# Binding the helical face of a MerR-type domain

A methionine, flexible and nonpolar, sits on one of the target's helices where two helices of the starting binder meet it. The target is an HTH merR-type domain-containing protein from Lactobacillaceae, and the binder is a 67-residue, three-helix minibinder. Every structure and binding effect described here is a computational prediction, not a measurement.

Target sequence: MTNINPFSILKNVALGSTQVAHAAGVTSRQLRYWETQGYIKSLPEMVSNTRQYNLATVIKVMAIKQGLDSGLSLSGAVEAAKNIRDQSNYIGRFISETYQGYQQNNDGTVTLDFGSVKDHPEEKVTGVIGNKDSYFKITK

Starting binder: ESLLQLYYREVVEKLSKEEQEQVLFFLISFAAVLTIEAEKTGLEAAFKDMIEELIEVIEELSERISQ

Predicted complex (target, then binder):
């Protein structure tokens, strides 16, 4: 059985750096500079001489360029892009690893099943999308 | 052609439906976080075009998966 990271697609599906530069409206020199500074990373590739960027990096390049075009400093654009990308990745991973399903209730609310509290199999973590707000609760 | 549209055409359209669903979930999550964080930090104008572009790709991909 293959252990598949639920977000493995984000690591392995890539564009070449020249395509990314052209489409993003930046130069290949700018992308190399951003890599040198650690602002973005190409895939660790030993088989090809061509730099490849996965979806997460493509999104970061796009966010950095957009921030620059709007007047942010490079460091400000990078920090904003990093924070947004990191949050998205962690939230997505956490939900993909814990979420188990939902049930629509008769009163129009929705219950989300997030599994049991670690080491407490009798205590379930339940999300509720209510009529006025959304919240978590522990149920038994 | 924007970078995200290029990625969609060159990569995403060639993925399996299951892989496309993973991309869709990530893009929705990213658009939501970007909108929330831009609002919290006063950067709505800075990321407006990117948010609109993400929404366009999300809609296209969602429709493709439903087909």
């Amino acid at each position: 059985m293959t252990n598949i990271n639920p977000f493995s697609i984000l690591k392995n599906v890539a564009l070449g750096s020249t395509q990314v530069a052209h489409a993003a409206g930046v130069t290949s020199r700018q992308l190399r500079y951003w890599e040198t500074q650690g602002y973005i990373k190409s895939l660790p590739e030993m088989v090809s001489n061509t730099r490849q960027y996965n979806l997460a990096t493509v999104i970061k390049v796009m966010a950095i360029k957009q921030g620059l075009d709007s007047g942010l400093s490079l460091s400000g654009a990078v920090e904003a892009a990093k924070n947004i990308r990191d949050q998205s990745n962690y939230i997505g991973r956490f939900i993909s690893e814990t979420y188990q399903g939902y049930q629509q209730n008769n009163d129009g609310t929705v219950t989300l099943d997030f599994g049991s509290v670690k080491d407490h199999p009798e205590e379930k973590v339940t999300g509720v999308i209510g009529n006025k707000d959304s919240y978590f609760k522990i149920t038994k | 052609e924007s970078l995200l549209q290029l990625y969609y055409r060159e990569v995403v359209e060639k993925l399996s439906k299951e892989e496309q669903e993973q991309v869709l979930f990530f893009l929705i999550s990213f658009a939501a976080v970007l909108t929330i964080e831009a609002e919290k930090t006063g950067l709505e104008a800075a990321f407006k075009d990117m948010i609109e572009e993400l929404i366009e790709v999300i809609e296209e991909l969602s429709e493709r998966i439903s087909q």

Each mutant edits the reference, the best binder so far, and is compared with it.

## Contacts across the three helices

What does Val11Leu/Phe25Arg/Glu37Arg do to the starting design?

Result: It is predicted to weaken binding greatly. Originally, Val11 touches target Val13 and Leu15, Phe25 lies against target Phe7, Gly92 and Ile95, and Glu37 hydrogen-bonds to target Gln87. The mutant has no reliable modelled position, though charge in Phe25's nonpolar surroundings is a plausible cost.

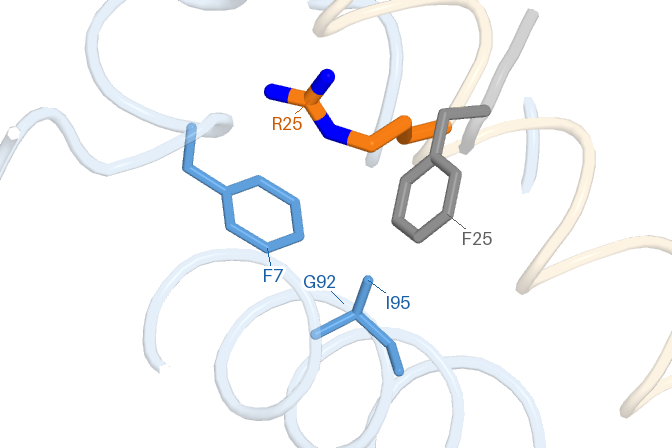
Phe25Arg beside target Phe7, Gly92 and Ile95, with the old side chain gray, the new one orange and target residues blue. Throughout, dashed lines are the polar contacts of just the one model drawn; the text counts only contacts that most of the models share.

How does Leu34Asn/Ala46Pro/Asp49Ser compare?

Result: The predicted effect is negative. Leu34 normally covers target Ile84, Ala46 has backbone hydrogen bonding with target Gln66 and Ser70, and Asp49 grazes that glutamine. Polar asparagine may suit the isoleucine poorly, but the mutant's placement is uncertain.

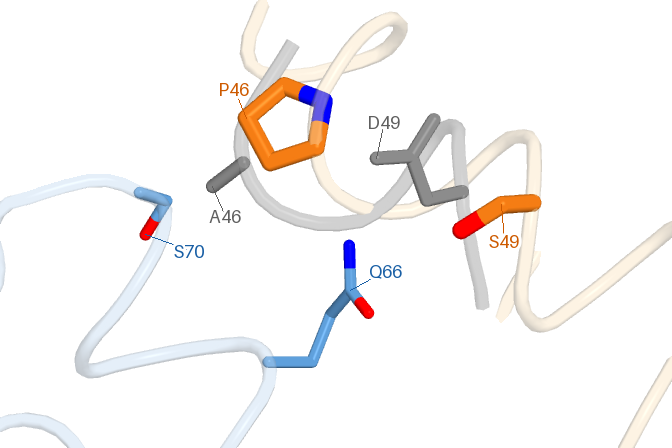
Ala46Pro and Asp49Ser with target Gln66 and Ser70.

What follows from Leu3Val/Glu37Ile/Phe47Pro?

Result: A large loss of affinity is expected, and no trustworthy complex emerges. In the reference, Leu3 nestles among target Val20, Ala23, Ala24, Val58, Val61 and Met62, while Phe47 meets target Ala63, Gln66 and Ala80. Both replacements are smaller, proline may distort helix 3, and isoleucine cannot keep Glu37's hydrogen bond.

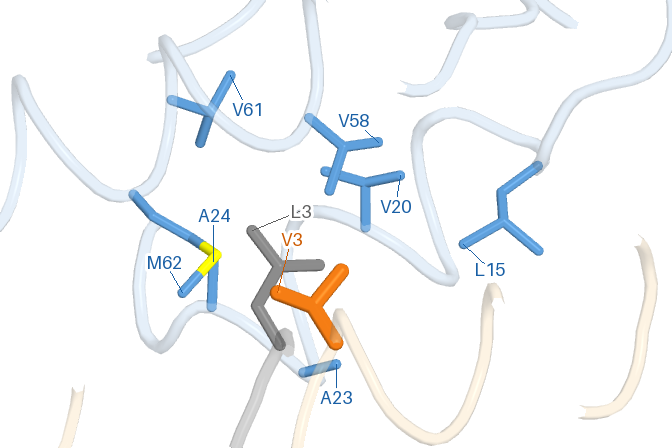
Leu3Val among target residues including Val20, Val58 and Met62.

How does Leu15Arg/Val33Asn/Phe47Trp fare?

Result: It underperforms badly in silico, leaving its contacts unresolved. The binder's Leu15 ordinarily rests on target Val13, and Val33 on target Ile84 and Gln87. Polar replacements could spoil that packing, or tryptophan could be too bulky for Phe47's place.

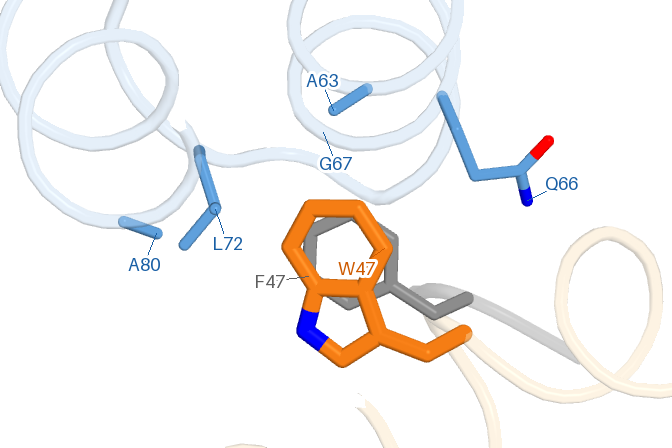
Phe47Trp near target Ala63, Gln66 and Ala80.

## Helix 2 and its neighbours

What does Val23Met do alone?

Result: This edit is predicted to diminish binding. Val23 only brushes target Leu55, and the mutant cannot be placed dependably, so contacts offer little explanation. Perhaps the longer side chain lacks room.

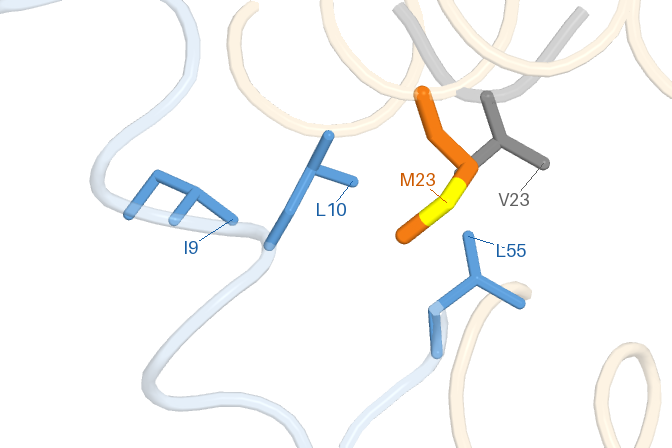
Val23Met near target Ile9, Leu10 and Leu55.

What about Leu43Ile/Ala46Lys/Phe47Tyr?

Result: Affinity is expected to fall. The edits alter the branching of Leu43, which touches target Leu72, and add a charge and a hydroxyl near target Gln66. With the binding geometry in doubt, none can be singled out.

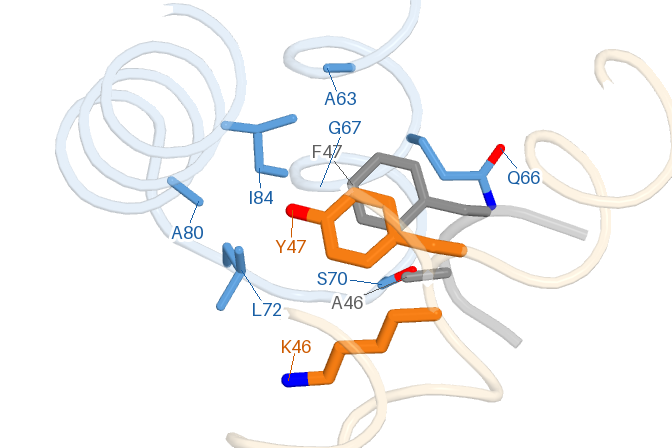
Phe47Tyr and Ala46Lys near target Ala63, Gln66, Ser70 and Leu72.

How does Glu1Ile/Phe30Met/Met50Tyr change things?

Result: The predicted effect is strongly negative. Glu1 is peripheral, but Phe30 spans target Ile59, Ile84, Arg85 and Ser88, and Met50 lies along target Met62, Ala63 and Gln66. Losing the ring at 30 may matter, although no credible bound arrangement is available to check.

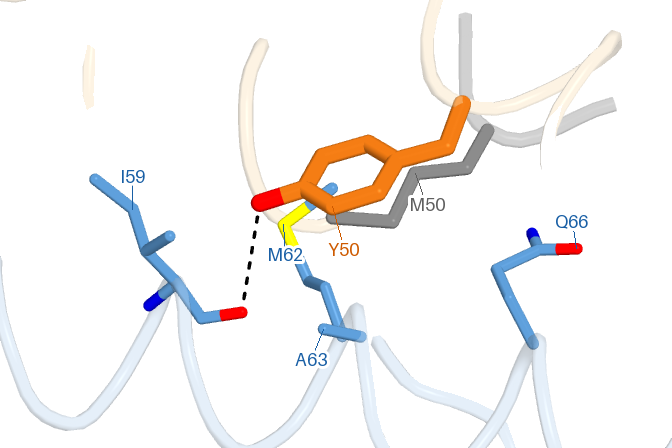
Met50Tyr beside target Ile59, Met62, Ala63 and Gln66.

What is the effect of Tyr7Leu/Leu15Phe/Phe26Glu?

Result: Predicted binding is about unchanged. Leu7 loses tyrosine's hydrogen bond to the backbone of target Val13 and settles against target Leu55 and Ile59. Phe15 adds target Ile9, while Glu26 trades target Leu55 for target Phe7. Binder Val11 lets go of the target, and binder Phe47 leaves target Ala80. Gains may offset losses, but the starting design remains the reference.

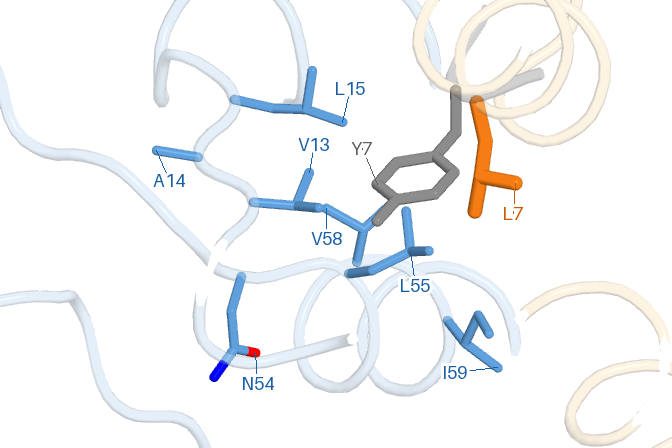
Tyr7Leu near target Val13, Leu15, Leu55 and Ile59.

How does Glu19Asp/Leu27Ile/Ala46Arg perform?

Result: It is predicted to reduce affinity sharply. The edits shorten Glu19, which touches target Ile9, reshape Leu27 at the fringe of target Ile59, and put a large cation near target Ser70. The modelled complex is too uncertain to reveal which hurts.

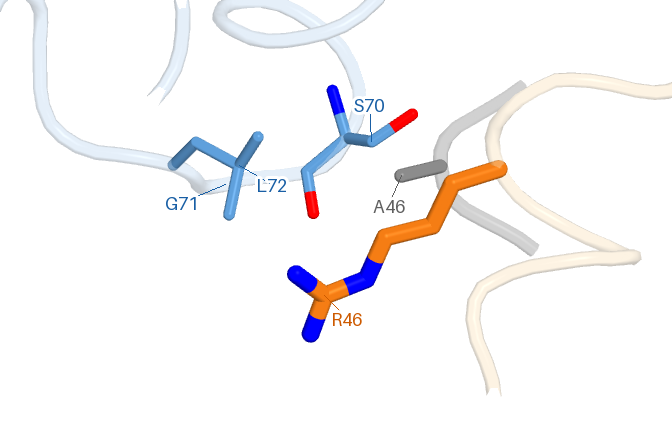
Ala46Arg beside target Ser70, Gly71 and Leu72.

## The middle and end of helix 2

What does Ser29Asn do?

Result: It is predicted to strengthen binding greatly, and becomes the reference. Serine skims target Ser88, while asparagine also reaches lightly toward target Ile91 and Gly92. Binder Phe26 gains target Ile59, and binder Phe47 loses target Ala80. Such modest changes do not explain the large effect, though the amide may help seat helix 2.

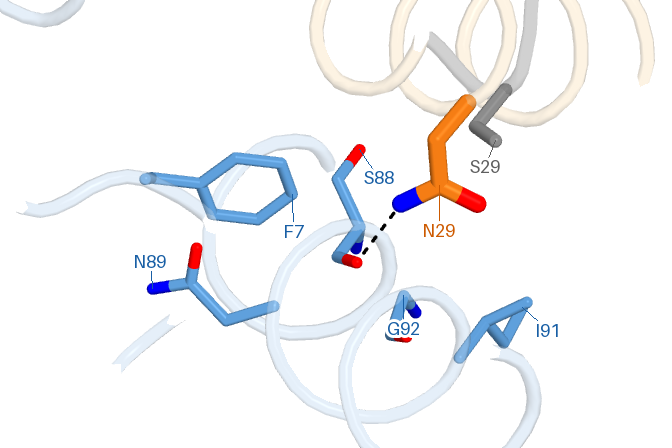
Ser29Asn near target Ser88, Ile91 and Gly92.

What happens on adding Phe26Tyr/Phe30Tyr/Glu37Tyr?

Result: The mutant outperforms the reference in silico, and all three edits carry forward. Tyr26 keeps target Phe7, Leu55 and Ile59 and adds Leu10 and Ala56. Tyr30 retains target Ile59 and Ile84 and gains a backbone hydrogen bond with Ser88. Tyr37 gives up glutamate's hydrogen bond to target Gln87 but covers Ala80, Asn83 and Ile84. Broader ring packing may explain the gain, though no edit is isolated.

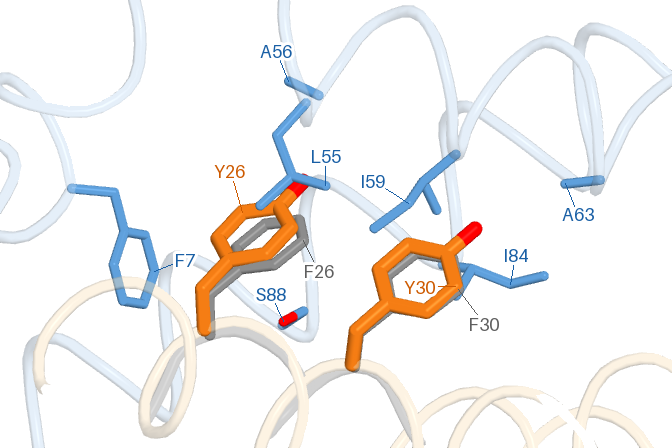
Phe26Tyr and Phe30Tyr near target Phe7, Leu55, Ile59, Ile84 and Ser88.

## Helix 3

How does Glu53Asn compare with this reference?

Result: The predicted effect is neutral, so the edit is not kept. Glu53 now hardly reaches target Met62, and asparagine makes no lasting contact, suggesting there is little to lose.

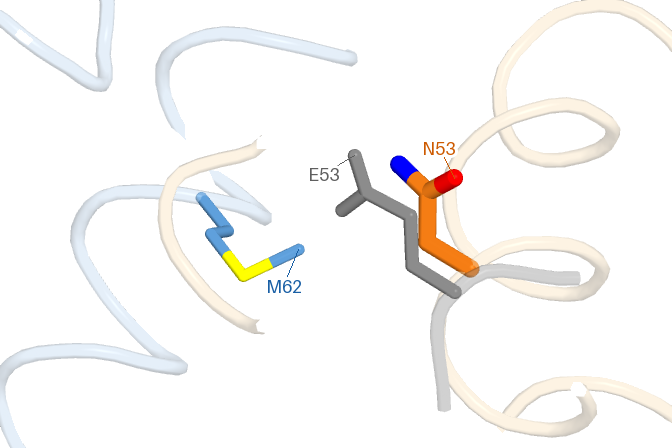
Glu53Asn near target Met62.

What does Met50Phe do?

Result: Affinity is expected to hold about level, and the reference stands. The ring meets target Met62, Ala63 and Gln66 just as methionine does, while binder Tyr26 slips off target Ile59. Either nonpolar side chain seems to serve.

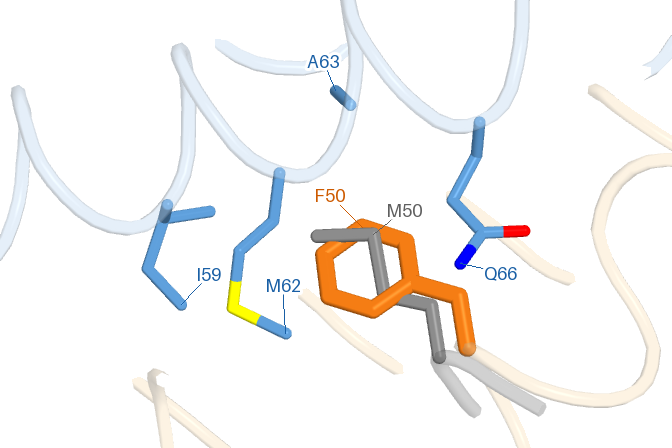
Met50Phe beside target Met62, Ala63 and Gln66.

What about Ala46Pro by itself?

Result: It performs about equally in silico and is not adopted. Alanine here only grazes target Gln66 and Ser70; proline rests on Ser70, and binder Val23 loses target Leu10. Proline is often tolerated near a helix's start, and may not be the culprit in the earlier triple mutant, although the reference differs.

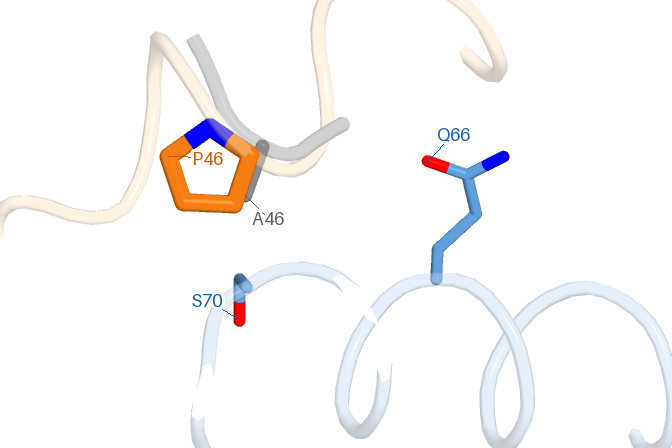
Ala46Pro beside target Gln66 and Ser70.

## Along the rim of the interface

How does Gln22Glu/Tyr26Phe/Asp49Lys fare?

Result: No real change in binding is predicted, and the edits are set aside. Glu22 still touches target Ile9, and Lys49 reaches target Gln66, where aspartate has no stable contact. Phe26 keeps all of tyrosine's partners, so that hydroxyl appears dispensable.

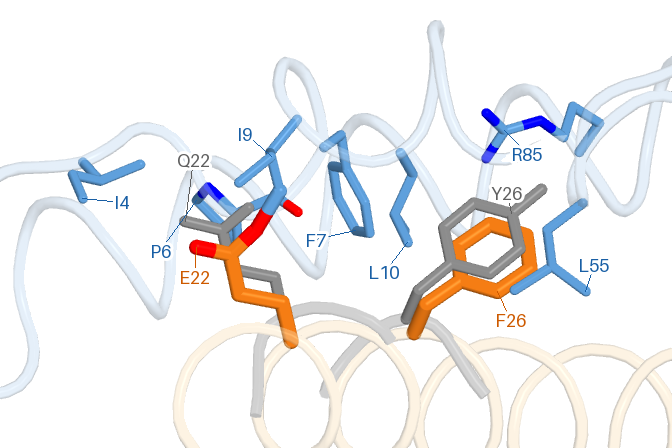
Tyr26Phe and Gln22Glu near target Phe7, Ile9, Leu10 and Leu55.

What does Ala38Thr do?

Result: Predicted affinity stays much the same, as does the reference. Neither side chain steadily touches the target, and a contact gained between binder Glu53 and target Met62 brings no evident benefit.

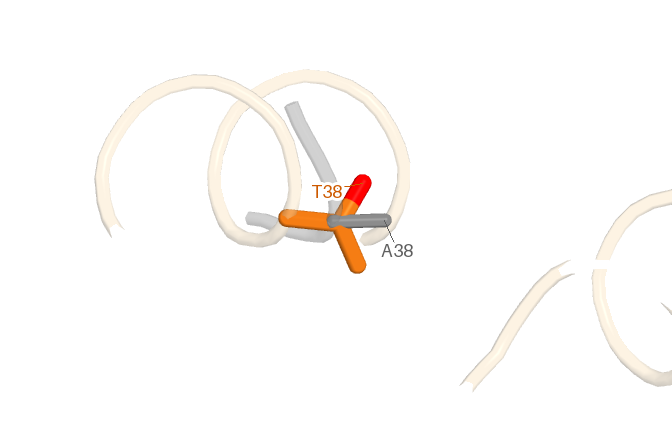
Ala38Thr, with no target residue close enough to draw.

## What the target wants from a binder

The best design carries Phe26Tyr/Ser29Asn/Phe30Tyr/Glu37Tyr. It is predicted to bind far more strongly than the start, with a confidently modelled interface.

Final binder: ESLLQLYYREVVEKLSKEEQEQVLFYLINYAAVLTIYAEKTGLEAAFKDMIEELIEVIEELSERISQ

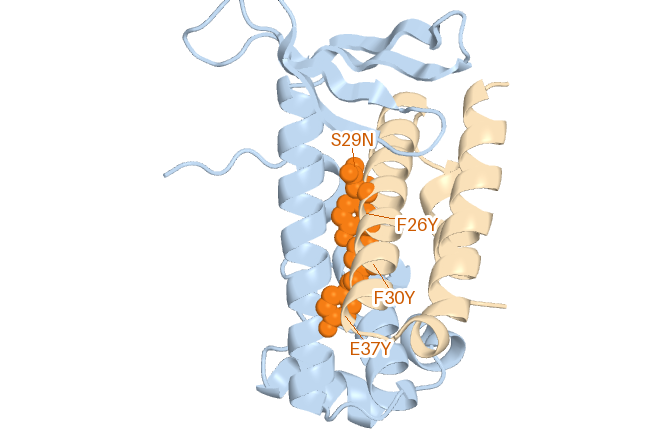
The final complex, with the target pale blue, the binder pale orange and the changed side chains as orange spheres.

The predictions favor a largely nonpolar face centred on helix 2. Asparagine at binder position 29 is the only edit shown to help alone. The best design has rings at 25, 26, 30 and 37, covering target Phe7, Leu55, Ile59 and Ile84, with Val33 and Leu34 also on Ile84. Tyrosine or phenylalanine serves at 26.

On either side, binder Leu3, Leu4 and Met50 surround target Met62, with phenylalanine also acceptable at 50. Binder Phe47 covers target Ala63 and Gln66, and binder Tyr7 supplies hydrogen bonds, though it appears replaceable in combination. Positions 38 and 53 tolerate the polar edits tried.

The predictions disfavor methionine at 23. More tentatively, since these edits come only in groups, they argue against arginine at 15 or 25, asparagine at 33 or 34, long cations at 46, shrinking Leu3, removing the ring at 30, and replacing Phe47.